The target is a DUF2470 domain-containing protein from Actinomycetes.

Target sequence: MEQEPFTPDVVEAIARHMNDDHAEDSVLIVRALGGQPEATAAVLTGLDADGVDFSVEVEGRTVPVRIPWSRRLTERSQVRVEVVRMYDEARKALGLPPREQNRSH

Starting antibody Fv, with the heavy (H:) and light (L:) chains each numbered sequentially and target residues left unprefixed: VH: QVQLQQSGPELVKPGASVKISCKASGYTFTDIQMNWVKQRPGQGLEWIGRITPLNGKTNYSEKFKGKATLTADKSSSTAYMHLSSLTSVDSAVYFCARPGKKYTSFGAFAYWGQGTSVTVSS VL: DILLTQSPAILSVSPGERVSLSCRASQSVKIILHWYQQRTNGSPRPLIKYASSSVSGIPSRFSGSGSGTDFTLNINSVESEDIADYFCQQALQLPKTFGAGTKLELK

The two are predicted to dock like this:
């Protein structure tokens, strides 16, 4: 059985970073990739080797949203790569201009 | 089924120490952080801290640093909380508690022990 | 530390009434706010997670709403088994904190 690359501490640290510094990115991601086009907020609540979980505010209520990674992850550093990929994909799907270099990441 | 079985009530004198145990069953002990919560009548619930059994890492509420020490024994699937230099304000019911899923950050505590009453009598 | 202020402290109602319990945070906790029920001599159990998400096994009469700093737990038709203390908890920041609770009583 494949060993899971993340511990509870690592998952929480990543979630805190995303929720503190990149909350607006998460909203775009769940709108475009998570099937919640009217999302007004999104909180990253967890992740594992196969995907990421959000709790998403839509129309005054919260709903769970899970978005798979593009591939199964084997190490922590791949999470950032996947989040950047998902954000870029979300902007393209929503018709937004490409992100300026490293400014919004 | 997940169960958290705590040690029995403690009646102690001021200045003493106690060690409360929380034996986990029904899941892989090293997968989930174990939290500890204090409940005094009229004071509500206070989060003391948590331990990651896999590696022993702890996080404490500042109020409880120096009062509580959290440990975990992987071989017995048991978490412990040591409370030192007890005074009357330490009289309370103490719970261990864990989140519902392995990879959920910021989750509610889905499973709680039955509580351990500690009474510090002068 | 994030302070959670619950009101009212005690709420007396008749069976079948709809009740609303308030929890206000001293700073935004986004939607990372959970509600627990604790019956006399029992351990807490979660009722609502992440402000308004349901918990398996909890009666549908319980619902939650809010985000940021203002949150509400609703019980749309109180039953005698609902006599308990109700606590909100934020888990966004360490230390995790709880409100002082609302005691629900039936008249």
């Amino acid at each position: 059985m494949e060993q899971e690359p993340f511990t509870p501490d690592v998952v929480e640290a990543i979630a805190r970073h995303m929720n503190d510094d990149h909350a607006e990115d998460s909203v775009l991601i769940v709108r475009a990739l998570g099937g919640q086009p009217e999302a007004t907020a999104a909180v990253l609540t967890g992740l594992d080797a196969d995907g990421v979980d959000f709790s998403v505010e839509v129309e005054g209520r919260t709903v769970p949203v899970r978005i798979p990674w593009s591939r199964r992850l084997t190490e922590r550093s791949q999470v950032r790569v996947e989040v950047v990929r998902m954000y870029d994909e979300a902007r393209k799907a929503l018709g937004l201009p490409p992100r300026e270099q490293n400014r919004s990441h | 089924q997940v169960q958290l079985q705590q040690s029995g009530p403690e009646l102690v004198k001021p200045g003493a120490s106690v060690k409360i145990s929380c034996k986990a069953s029904g899941y892989t002990f090293t997968d989930i952080q174990m939290n500890w919560v204090k409940q005094r009548p009229g004071q509500g619930l206070e989060w003391i801290g948590r331990i990651t059994p896999l590696n022993g890492k702890t996080n404490y509420s500042e109020k409880f640093k120096g009062k509580a020490t959290l440990t975990a024994d992987k071989s017995s699937s048991t978490a412990y909380m040591h409370l030192s230099s007890l005074t009357s304000v330490d009289s309370a019911v103490y719970f261990c508690a864990r989140p519902g899923k392995k990879y959920t950050s910021f989750g509610a505590f889905a499973y709680w022990g039955q509580g351990t009453s500690v009474t510090v009598s002068s | 530390d994030i302070l959670l202020t619950q009101s009212p402290a005690i709420l007396s109602v008749s069976p079948g009434e709809r009740v609303s319990l308030s929890c206000r945070a001293s700073q935004s906790v986004k939607i990372i706010l959970h509600w627990y029920q604790q019956r006399t001599n029992g351990s807490p159990r979660p009722l609502i997670k992440y402000a308004s998400s349901s918990v398996s096994g909890i009666p549908s009469r319980f619902s939650g709403s809010g985000s940021g700093t203002d949150f509400t737990l609703n019980i749309n038709s109180v039953e005698s088994e609902d006599i308990a203390d109700y606590f909100c908890q934020q888990a966004l920041q360490l230390p995790k904190t709880f409100g002082a609770g609302t005691k629900l009583e039936l008249k």

All structures and binding outcomes here are computed predictions rather than measurements.

We begin with R to Y at position H:50, in CDR-H2, where the arginine forms a salt bridge with E12 on a target helix. The predicted verdict is an impaired binder. The variant has no reliable placement on the target, so its contacts cannot be read. Tyrosine is neutral, and the loss of the ion pair is a plausible part of the cost.

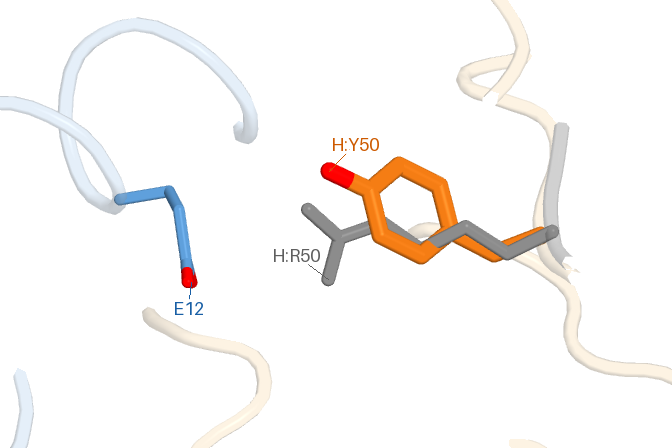
R to Y at position H:50 near E12, with the old side chain in gray, the new one in orange and the target in blue. Here and below, any dashes link polar atoms that lie close in one sampled model; a bond that most other predictions lack is treated as absent in the text.

Next comes K to G at position L:30, in CDR-L1. The lysine hydrogen-bonds to the backbone of N19 and lies against V43. Assessed for binding, this variant is predicted to hold the target less strongly than the running best, still the starting design. Its pose is uncertain, but glycine has neither the amino group nor the aliphatic stem for those contacts, and it may also loosen the loop.

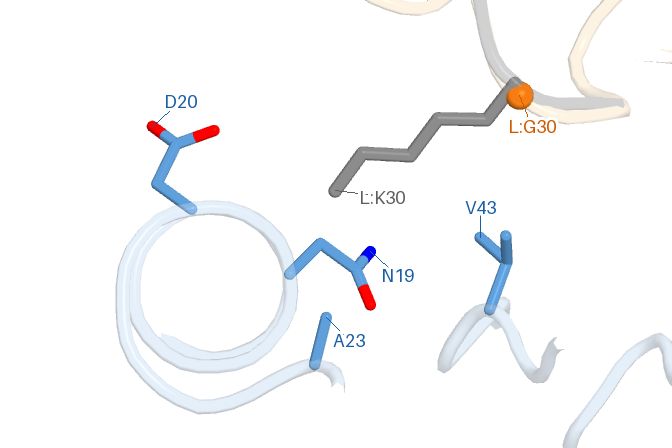
K to G at position L:30, laid onto the earlier design's pose, with N19, D20, A23 and V43.

In the light-chain framework, K to N at position L:49 replaces a residue that only grazes T62. With asparagine in place, the binder is predicted to underperform the running best by a wide margin. No dependable pose emerges, and so marginal a contact does not explain the size of the loss. The lysine might support the neighbouring loops or contribute through its charge.

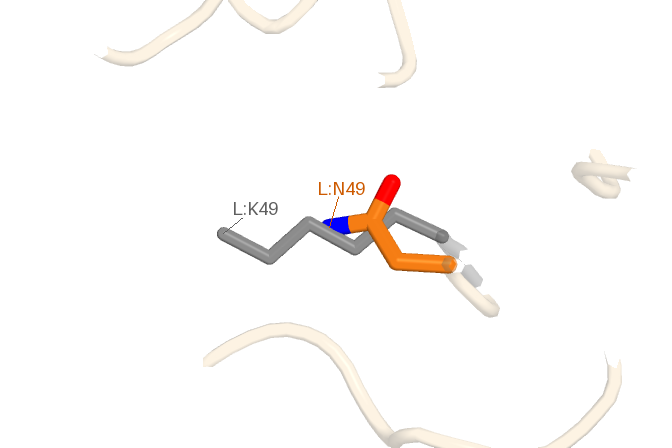
K to N at position L:49, with no target residue close enough to be drawn.

Two CDR-H3 mutations now come together: Y to F at position H:103 and F to W at position H:106. H:Y103 rests against E4 and D48 and makes a main-chain hydrogen bond with L47, while H:F106 covers E12, A15 and R16 on the helix. The variant is predicted to bind much worse, and it cannot be placed with confidence. The missing hydroxyl could matter, or the larger indole could crowd the helix; this pair cannot tell us which.

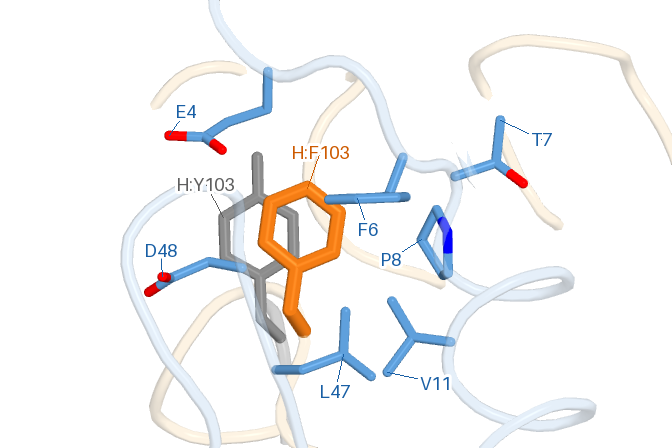
Y to F at position H:103, with E4, F6, T7, P8, V11, L47 and D48.

The following variant combines Y to F at position H:103 with L to G at position L:94. The tyrosine has the contacts just described, and the CDR-L3 leucine brushes E12 and R16. The computed verdict is a severely impaired binder, again without a trustworthy pose. Suspicion falls on the tyrosine hydroxyl, since both double variants lack it. Neither isolates it, though, and a glycine could unsettle CDR-L3 on its own.

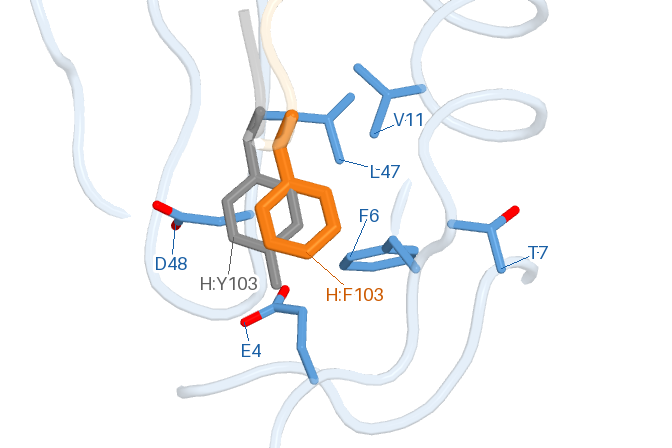
Y to F at position H:103 in this second pairing, with E4, F6, T7, V11, L47 and D48.

F to S at position H:106 changes only the ring that lies across E12, A15 and R16. Binding is predicted to be far weaker than for the running best. The model gives no settled arrangement for the complex. Alanine leaves room on a helix surface for a flat ring, and the stems of glutamate and arginine add nonpolar area around it. A small, polar serine probably leaves that patch uncovered.

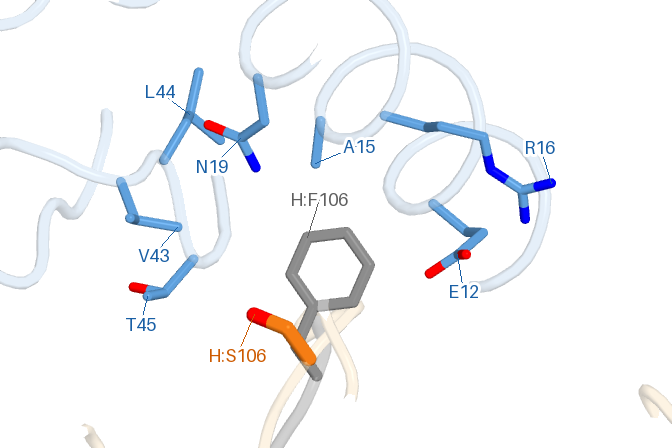
F to S at position H:106, with E12, A15, R16, N19, V43, L44 and T45.

In CDR-L2, S to Q at position L:53 replaces a serine that hydrogen-bonds to T62 through both its main chain and its hydroxyl. With glutamine in place, the binder is predicted to outperform the running best, and the mutation is carried forward. The main-chain bond to T62 survives, the hydroxyl's bonds go, and the longer side chain reaches P64. Covering more of this target strand seems to be worth more than the serine's short polar contacts.

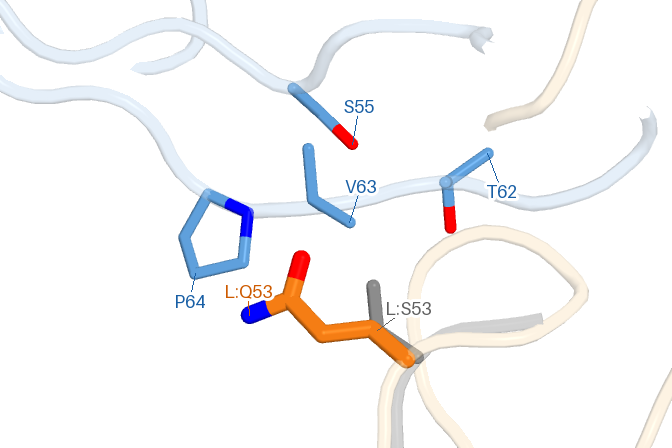
S to Q at position L:53, with S55, T62, V63 and P64.

On that background, R to D at position H:50 reverses the charge of the residue paired with E12. The variant is predicted to bind worse. The aspartate sits close to E12, like charge against like, and H:F106 no longer leans on that glutamate. New hydrogen bonds appear from H:Q33 to E12 and from H:N55 to D9, but they apparently do not make up for trading attraction for repulsion.

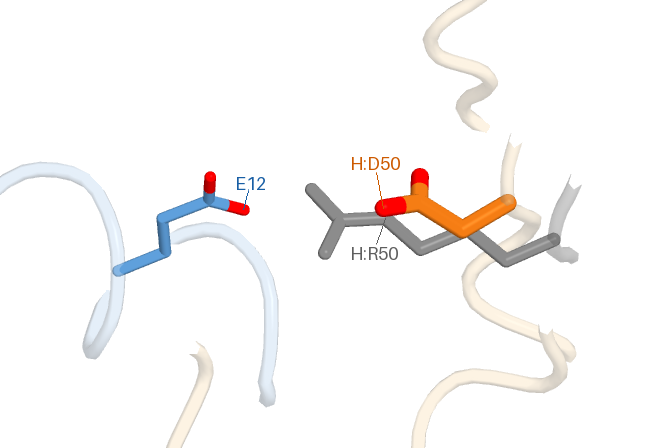
R to D at position H:50, beside E12.

The next variant pairs Q to I at position H:33 with I to N at position L:31. The CDR-H1 glutamine rests on P8, and the CDR-L1 isoleucine on V43, S55 and T62. The predicted verdict is an improved binder, so both mutations enter the running best. H:I33 still rests on P8. L:N31 hydrogen-bonds to E57 and to both the side chain and backbone of S55, and lies against E57 and T62. Nearby, L:S52 gains a main-chain bond to T62. An amide looks well suited to these polar strand residues, although this variant alone cannot divide the credit.

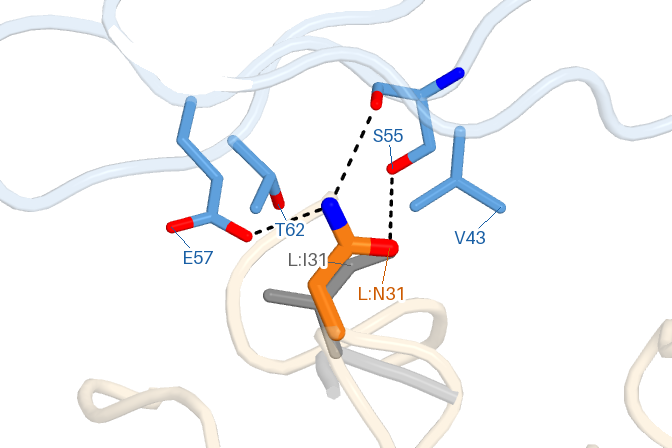
I to N at position L:31, with V43, S55, E57 and T62.

N to I at position L:31 then removes the asparagine bonded to S55 and E57, leaving H:I33 in place. This variant is predicted to bind far less strongly than the running best. The isoleucine touches V43 and S55 but makes no hydrogen bonds. L:S52 also loses its main-chain bond to T62, L:K30 comes off V43, and H:F106 comes off E12. This comparison does isolate the asparagine, which probably helps seat the neighbouring loops as well as making its own bonds. What H:I33 adds remains unknown.

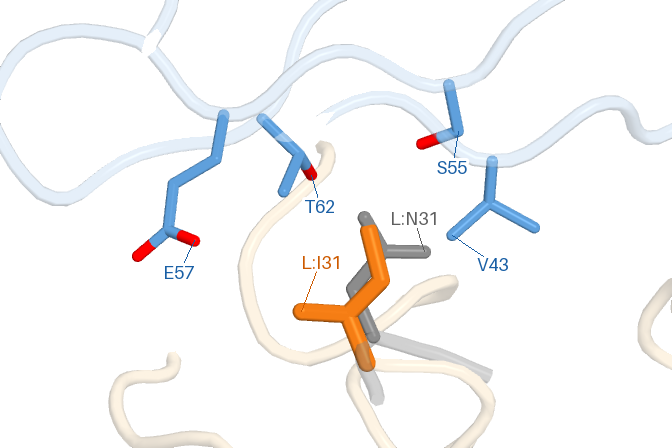
N to I at position L:31, with V43, S55, E57 and T62.

S to T at position L:52 adds a methyl group to a CDR-L2 residue whose hydroxyl and main chain both hydrogen-bond to T62. With threonine in place, the binder is predicted to fall short of the running best. The hydroxyl keeps its bonds, but the main-chain bond is lost and L:Q53 leaves P64. The branched side chain probably nudges a loop that needs to lie close along the strand.

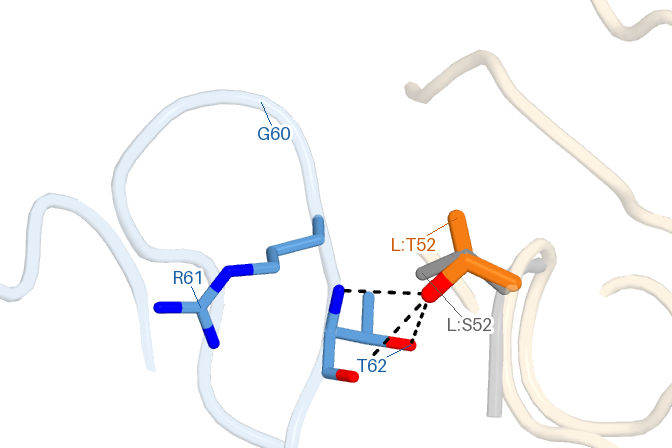
S to T at position L:52, with G60, R61 and T62.

R to K at position H:50 keeps the positive charge on the residue that bridges to E12. The variant is predicted to bind much worse. The antibody adopts a different pose, in which the lysine pairs with E57 instead. With tyrosine and aspartate also faring worse here, the likely requirement is arginine itself, whose reach and broad guanidinium group can engage a carboxylate in ways that lysine cannot.

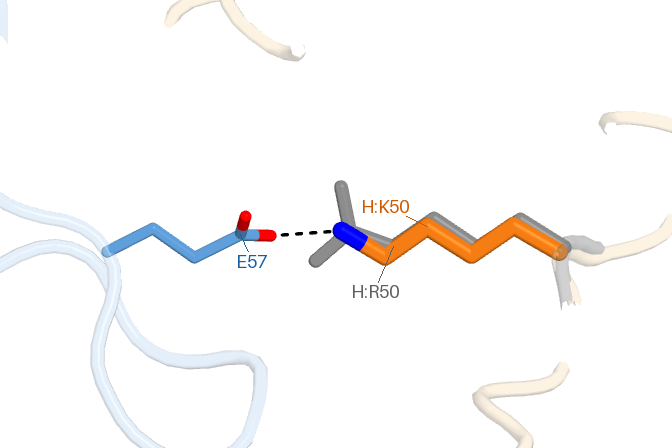
R to K at position H:50, with E57 shown and the old binder laid onto the new pose.

Another double variant has K to L at position H:57 and S to K at position H:105. The CDR-H2 lysine makes only glancing contact with D9. The CDR-H3 serine sits against E12, hydrogen-bonds to its backbone and makes a main-chain bond with T45. The computed verdict is a badly impaired binder, with no well-defined pose. A long lysine may not fit between helix and strand, and leucine removes a positive charge near D9, but the two effects cannot be separated here.

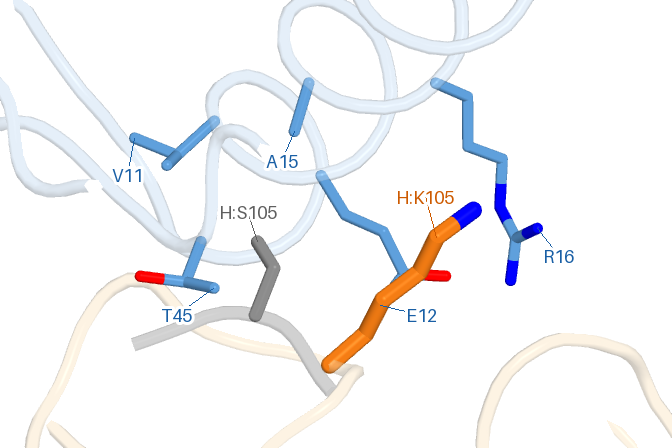
S to K at position H:105, laid onto the earlier design's pose, with V11, E12, A15, R16 and T45.

K to A at position H:57 changes just that lysine at the edge of D9. Binding is predicted to be weaker than for the running best. The alanine makes no consistent contact with the target. Even a loosely placed positive charge may help beside an acidic residue, and its removal could also account for part of the loss in the leucine-containing variant.

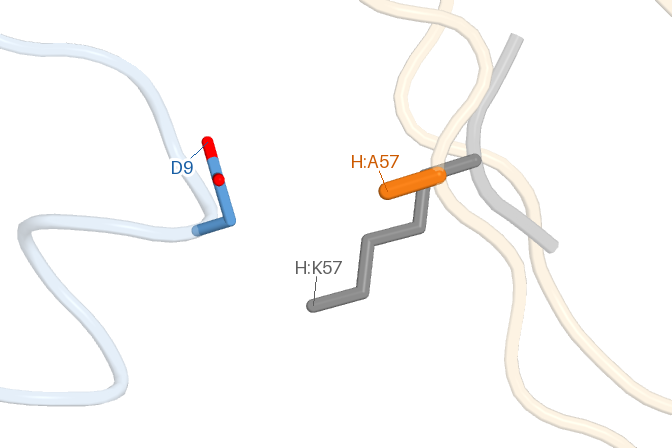
K to A at position H:57, near D9.

S to P at position H:105 replaces the serine that rests on E12 and bonds to the backbones of E12 and T45. With proline in place, the binder is predicted to outperform the running best, and the mutation is kept. Proline stays against E12 but gives up both hydrogen bonds. H:F106 loses its contact with E12, while H:K101 gains a salt bridge with D53. The compact ring probably fits where a lysine might not, and may stiffen CDR-H3 in a shape that presents H:K101 to the target.

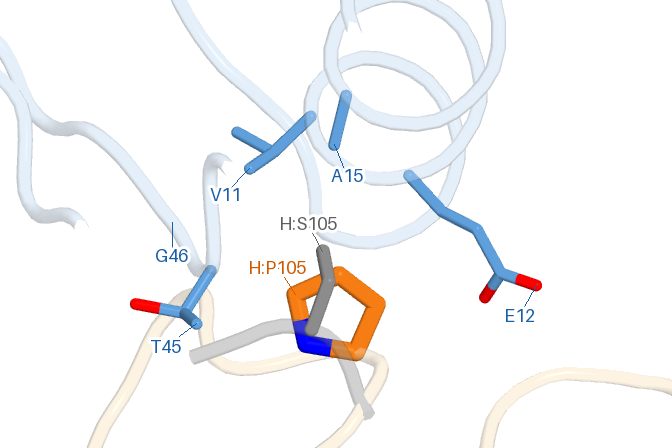
S to P at position H:105, with V11, E12, A15, T45 and G46.

That variant is the best overall. It carries Q to I at position H:33, S to P at position H:105, I to N at position L:31 and S to Q at position L:53. It is predicted to bind far better than the starting design, and its interface is modelled with confidence.

Final sequence: VH: QVQLQQSGPELVKPGASVKISCKASGYTFTDIIMNWVKQRPGQGLEWIGRITPLNGKTNYSEKFKGKATLTADKSSSTAYMHLSSLTSVDSAVYFCARPGKKYTPFGAFAYWGQGTSVTVSS VL: DILLTQSPAILSVSPGERVSLSCRASQSVKNILHWYQQRTNGSPRPLIKYASQSVSGIPSRFSGSGSGTDFTLNINSVESEDIADYFCQQALQLPKTFGAGTKLELK

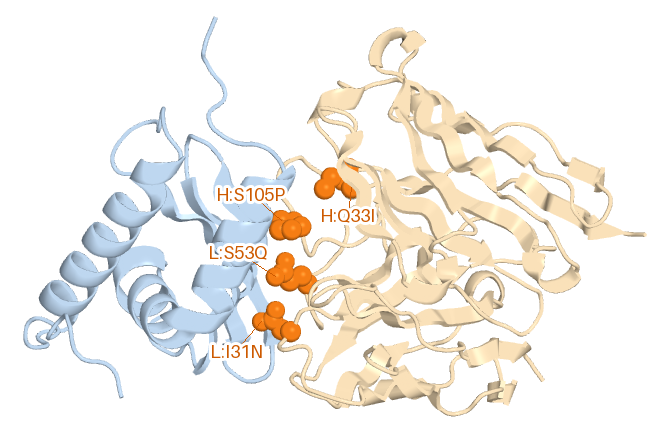
The final complex, with the target in pale blue, the binder in pale orange and the side chains that differ from the start as orange spheres.

For this target, the predictions favor positive charges placed against its acidic residues. E12 calls for arginine specifically at H:50, and in the final model H:K57 pairs with D9 and H:K101 with D53. They also favor nonpolar cover on the helix, with H:F106 over A15 and R16 and a compact proline at H:105 against E12. H:I33 rests on P8, though its own benefit is unproven. Tyrosine is the safer choice at H:103, where it ends up hydrogen-bonded to E4 and the F6 backbone and lying against P8, V11, L47 and D48.

Along the strands, the predictions favor polar side chains of the right length: asparagine at L:31 for S55 and E57, an unbranched serine at L:52 for T62, and glutamine at L:53 to reach P64. Lysine is worth keeping at L:30, for N19 and V43, and at L:49, despite its slight contact. They argue against an acid facing E12, a hydrophobic residue in place of L:N31, and cutting H:F106, L:K30 or H:K57 down to something small. Swaps that look conservative need care too, since both lysine at H:50 and threonine at L:52 weaken predicted binding.